Designing a nanobody against a phage integrase

The target comes from a bacterial phage integrase, an enzyme that inserts phage DNA into the host chromosome, and may be a single domain of it. The site consists of helical surfaces and an adjoining loop.

Target sequence: MKQYHDKLKAELWKRDRIKEIPKTWKEAVIRWFDEMQHKRSLIDDQWHVKWLNKYFSHLYLTEISKDLIDEIAKKREDEDVAPASVNCLLAFIRSVLRKAANKWARMM

Starting nanobody: QVQLQESGGGLVQAGGSLRLSCAASGNRRYFARLGWYRQAPGKEREFVAAIDRDGDTMYADSVKGRFTISRDNAKNTVYLQMNSLKPEDTAVYYCASGGSRYWGQGTQVTVSS

Numbering runs sequentially along each chain and follows no antibody scheme. All structures and effects on binding are computed estimates that have not been tested experimentally.

At the start, the binder's CDR2 gathers around target W47, with framework residue F47 against target I43 nearby, while CDR1 meets the target loop from D80 to A82. Each design is built on and compared with the template, the best design so far.

R53G removes a CDR2 arginine that forms a salt bridge with target D80 and hydrogen bonds to the backbone of target E79 and D80. Applied to the template, it is predicted to disfavor binding. The model finds no reliable placement for the binder, probably because glycine cannot replace these links to the acidic stretch.

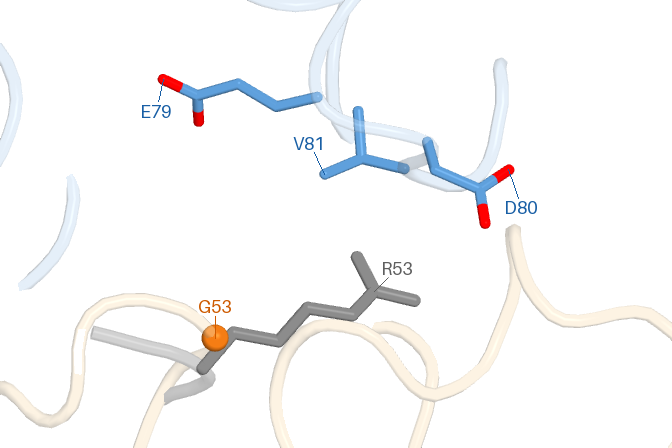
R53G near target E79, D80 and V81, with the old side chain in gray, the new one in orange and target residues in blue. Throughout, dashed lines are the polar contacts of just the one model drawn; the description keeps to bonds found in a majority of the models.

A50W and D52W enlarge two CDR2 residues that rest against target W47. With both present, predicted binding appears unaffected, but the binder sits differently. W50 touches target D67, L68 and E71, while W52 touches Y55 and L68 and hydrogen bonds to the Y55 backbone. Two tryptophans may be too bulky for the original arrangement. The template stays.

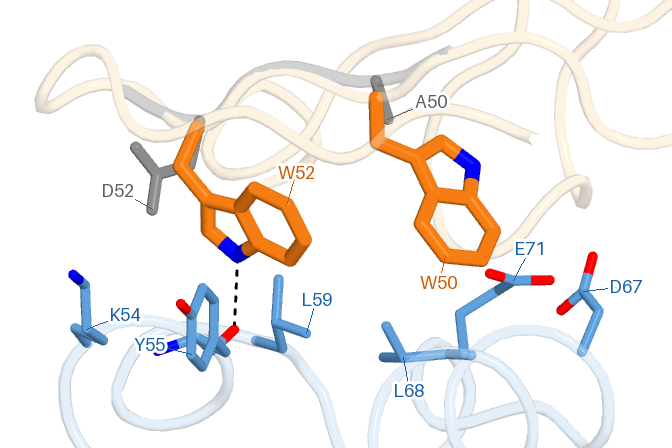
A50W and D52W with target K54, Y55, L59, D67, L68 and E71, the old binder laid onto the new pose.

R29V, Y30F and R33H alter CDR1. R29 lies against target D80 and V81 and shares a backbone hydrogen bond with A82, Y30 touches A82, and R33 pairs with D44 while leaning on W47. This variant is expected to bind worse, and it has no dependable pose. Losing both long arginines may matter, but the three effects cannot be separated.

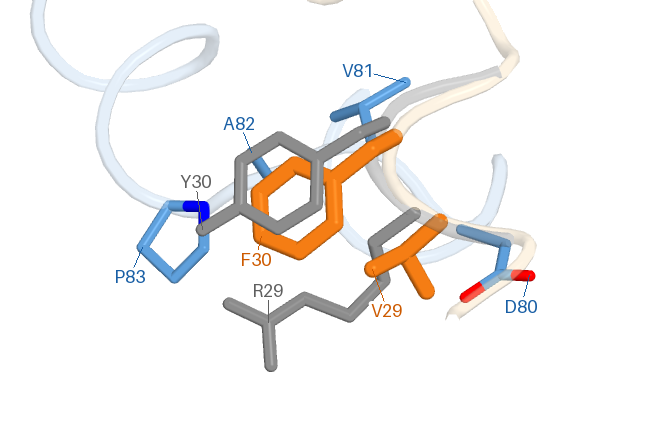
R29V and Y30F laid onto the earlier pose, beside target D80, V81, A82 and P83.

M58A shortens a CDR2 methionine that contacts target I43, Q46, W47 and K50. In the model, the change seems to hurt, and the binder's position becomes uncertain. Alanine is probably too short to cover this stretch of helix.

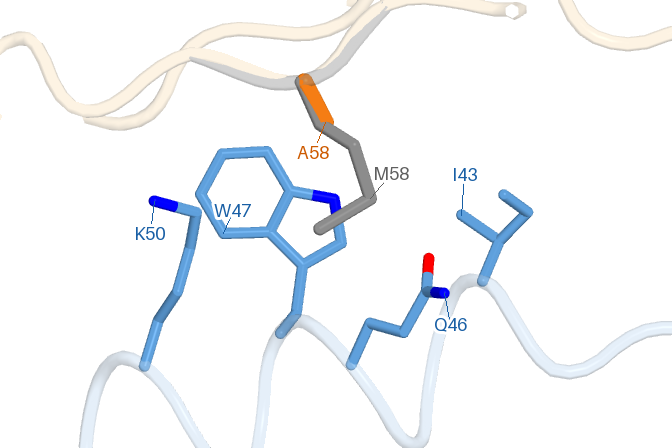
M58A laid onto the earlier pose, beside target I43, Q46, W47 and K50.

R33Q, D56L and T57Q replace the partner of target D44, an aspartate against target W47, and a threonine that grazes W47 and K50. The binder bearing them is predicted to underperform the template. No credible pose emerges. Disturbing several neighbors of W47 could be responsible, though no single mutation can be blamed.

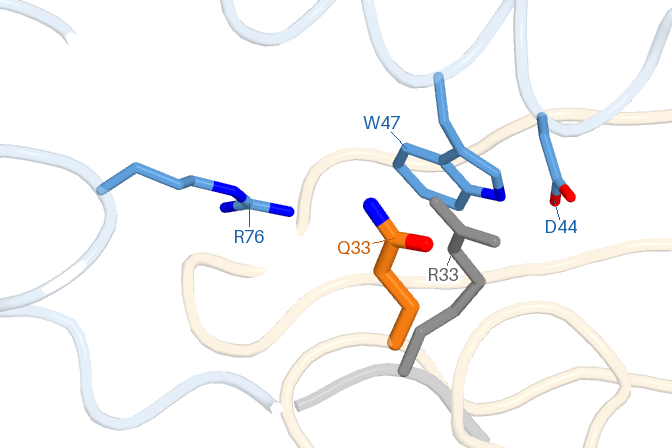
R33Q with target D44, W47 and R76.

A32L and T57F enlarge residues that only brush the target, A32 at V81 and T57 at W47 and K50. For predicted binding, the pair is neither a gain nor a loss. L32 now rests on V81, while F57 remains marginal, suggesting that these edge positions have room for bulk but profit little from it. Neither is kept.

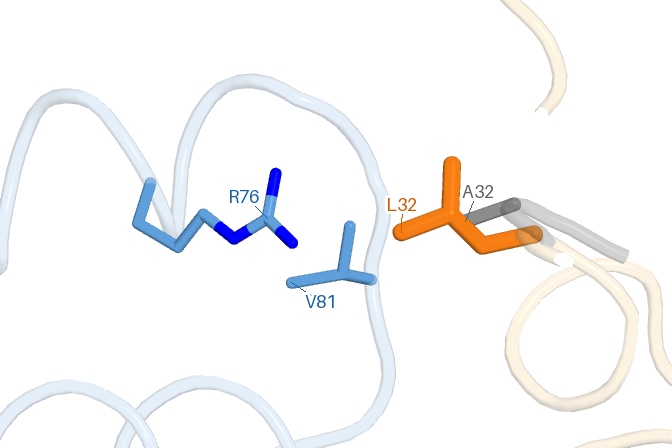
A32L with target R76 and V81.

Y30M, R33G and D52S change the residues touching target A82, D44 and W47. Together they are predicted to disfavor binding, leaving no well-defined complex. Shrinking positions 33 and 52 may uncover W47, although Y30M could also contribute.

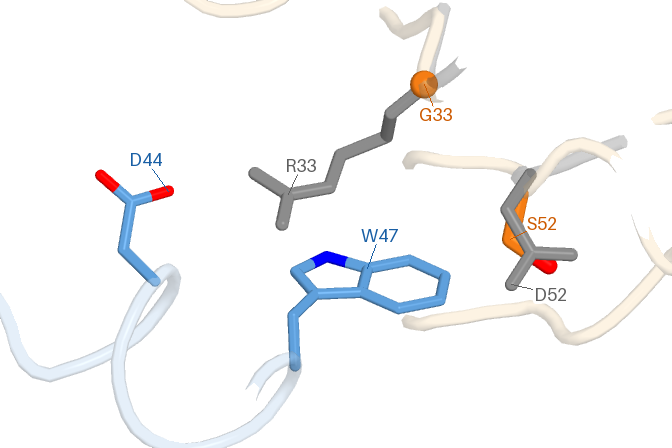
R33G and D52S laid onto the earlier pose, beside target D44 and W47.

R29M and Y30V replace the CDR1 pair lying along target D80, V81 and A82. In their presence, modeled binding appears diminished, and the binder cannot be placed reliably. Position 33 is intact here, so the loop contacts seem to matter in their own right, perhaps through the arginine's charge or the tyrosine's broad ring.

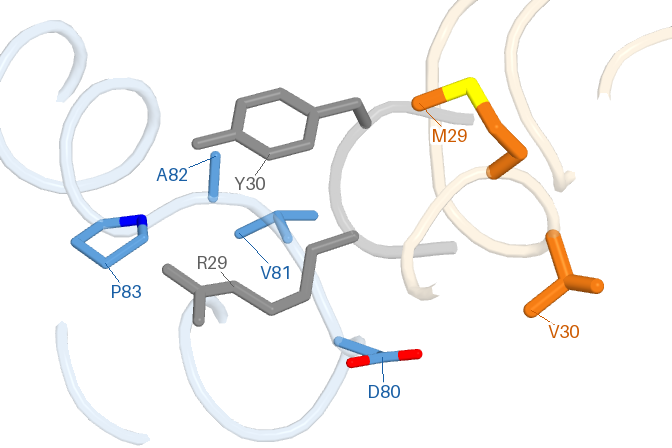
R29M and Y30V laid onto the earlier pose, beside target D80, V81, A82 and P83.

M58H puts a ring in place of the methionine spanning target I43, Q46, W47 and K50. This variant is predicted to bind worse and has no settled pose. Histidine is stiffer and more polar, so the position probably needs flexible, nonpolar bulk.

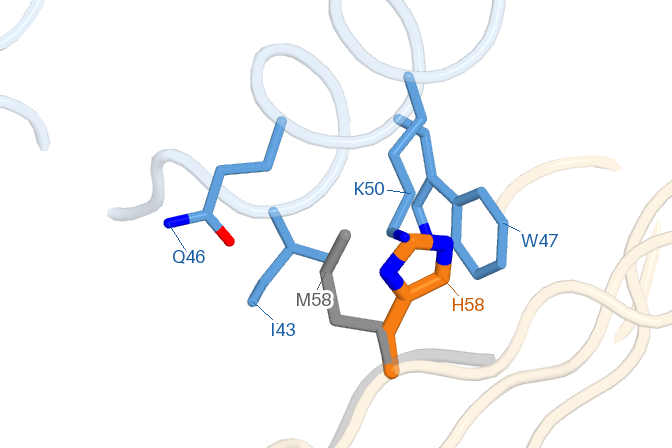
M58H laid onto the earlier pose, beside target I43, Q46, W47 and K50.

R33E, D52N and S100R reverse the charge facing target D44, neutralize an aspartate against target W47, and lengthen a CDR3 serine that has no steady contact. The combination seems to help predicted binding and becomes the template. E33 and N52 both still touch W47, and E33 forms a salt bridge with target R76. R100 takes over the pairing with D44 and hydrogen bonds to target S41, while the backbone of binder G99 also bonds to D44. The likely benefit is that both target charges now have partners, though the credit belongs to the set.

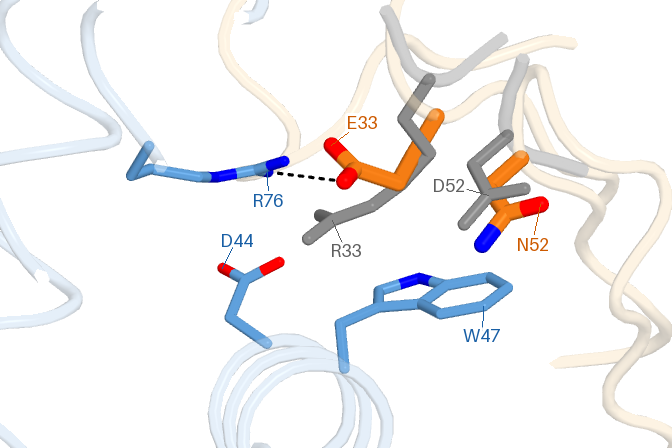
R33E and D52N with target D44, W47 and R76.

G98W places a large ring on a CDR3 glycine that only skims target D44. The binder bearing it is predicted to perform like the template, which is retained. W98 presses against D44 and W47, binder A32 settles on V81, and E33 hydrogen bonds to W47. The hydrogen bonds from G99 to D44 and R100 to S41 disappear, however, which may cancel the gains.

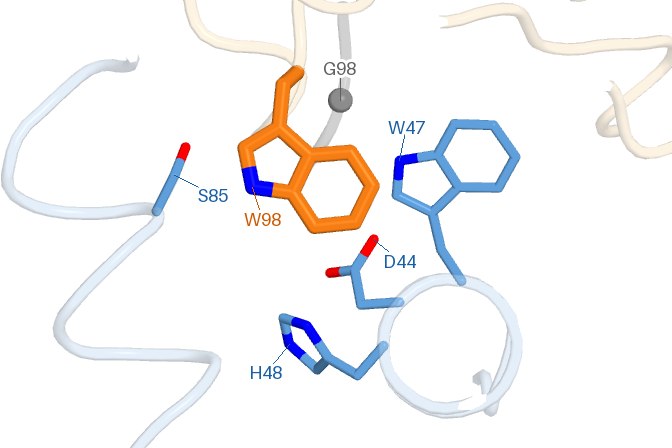
G98W with target D44, W47, H48 and S85.

R101E reverses the charge of a CDR3 residue in faint contact with target A84. In terms of predicted binding, it is neither a gain nor a loss, and it is not carried forward. E101 only grazes A82, and the same G99 and R100 hydrogen bonds are lost. The side chain appears too peripheral to count for much here.

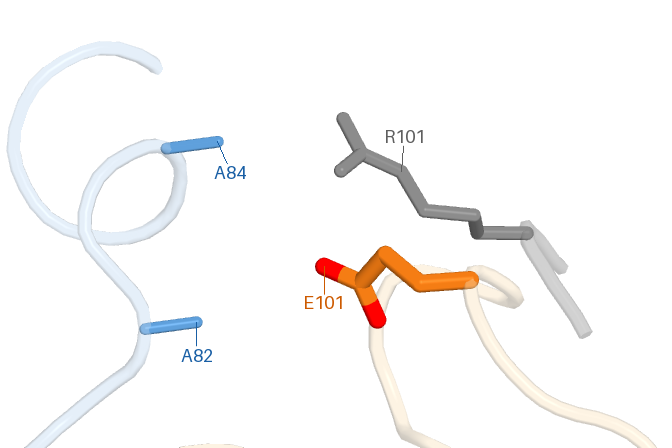
R101E with target A82 and A84.

M58R introduces a charge where the template's methionine lies on target Q46 and W47. It is predicted to disfavor binding strongly, and no trustworthy pose remains. Arginine has length and flexibility, but its charged tip probably suits this patch poorly, especially near target K50. Like alanine and histidine, it lacks methionine's long, wholly nonpolar side chain.

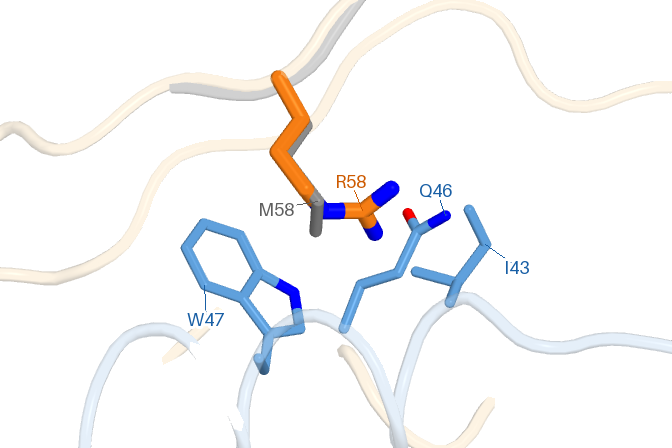
M58R laid onto the earlier pose, beside target I43, Q46 and W47.

A50F and G98W add rings at the alanine against target W47 and the glycine near target D44. In their presence, predicted binding appears enhanced, and this design becomes the template. F50 contacts I43 and W47, and W98 reaches D44, W47, H48, S85 and C88. Binder E33 hydrogen bonds to W47 and S85 and A32 meets V81, although the G99 and R100 hydrogen bonds are again lost. Since G98W alone was neutral, A50F appears to make the difference, either directly or by helping W98 seat more fully.

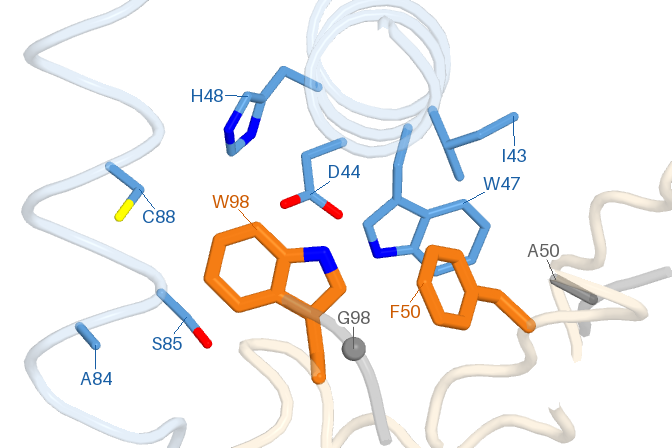
A50F and G98W with target I43, D44, W47, H48, A84, S85 and C88.

N52L swaps the asparagine against target W47 for a nonpolar residue of similar size. This variant is expected to bind far worse, and the model cannot settle on a pose. Leucine might seem a natural neighbor for tryptophan, but the position may need the compact polar shape that aspartate and asparagine share. The contacts alone do not explain so large a drop.

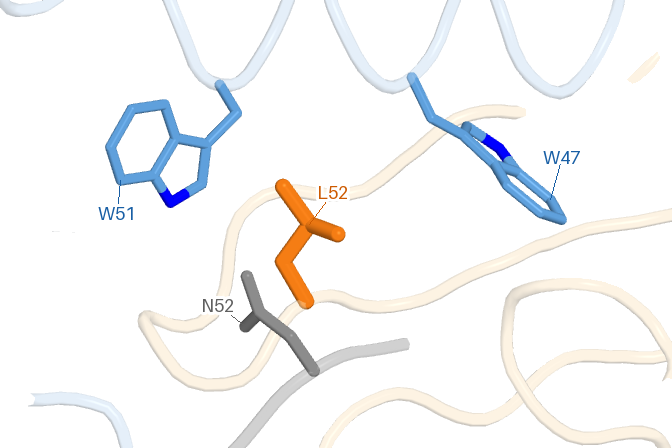
N52L laid onto the earlier pose, beside target W47 and W51.

R101E is now applied to the template carrying F50 and W98, in which R101 has no steady target contact. This time the change seems to help predicted binding, and it is kept. E101 only brushes target A82 and A84, but binder D54 gains a salt bridge with target K54, and W98 extends to A84. The benefit is probably indirect, and the contacts leave unclear why it depends on the template.

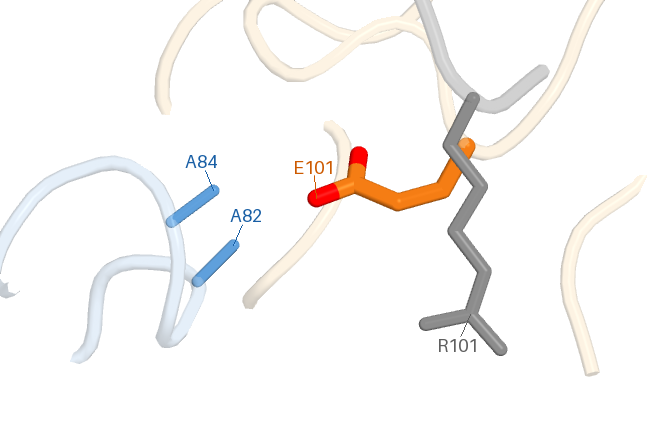
R101E beside target A82 and A84.

That design is the best overall. It carries R33E, A50F, D52N, G98W, S100R and R101E, has a confidently modeled interface, and is predicted to bind far better than the start.

Final nanobody: QVQLQESGGGLVQAGGSLRLSCAASGNRRYFAELGWYRQAPGKEREFVAFINRDGDTMYADSVKGRFTISRDNAKNTVYLQMNSLKPEDTAVYYCASWGREYWGQGTQVTVSS

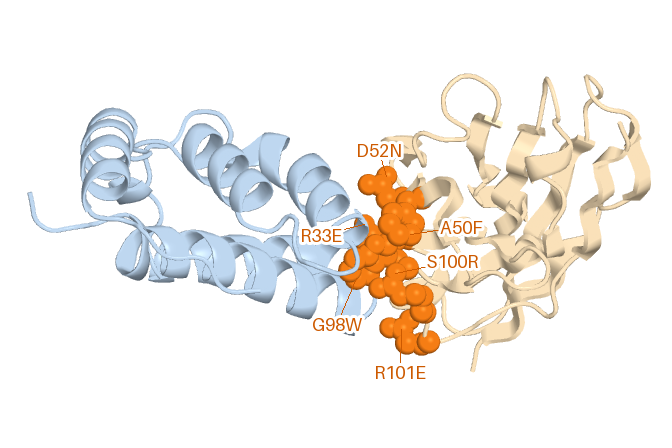
The final complex, with the target in pale blue, the binder in pale orange and side chains that differ from the start as orange spheres.

The predictions favor a binder that surrounds target W47 and covers its helix, using methionine at 58, a compact polar residue at 52, and phenylalanine at 50 together with tryptophan at 98. They also favor matched charges, with binder E33 facing target R76, R100 facing D44, and D54 and D56 facing K54. Along the target's E79 to P83 stretch, they favor keeping R53 and the R29 and Y30 pair, which supply backbone hydrogen bonds, packing and a salt bridge to D80. Glutamate at 101 helps only in the template that already has both added rings.

The models argue against a short, polar or charged residue at 58, leucine at 52, glycine at 53, and replacing 29 and 30 together. Tryptophans at both 50 and 52 move the binder without a predicted gain, and added bulk at 32 and 57 offers no apparent advantage.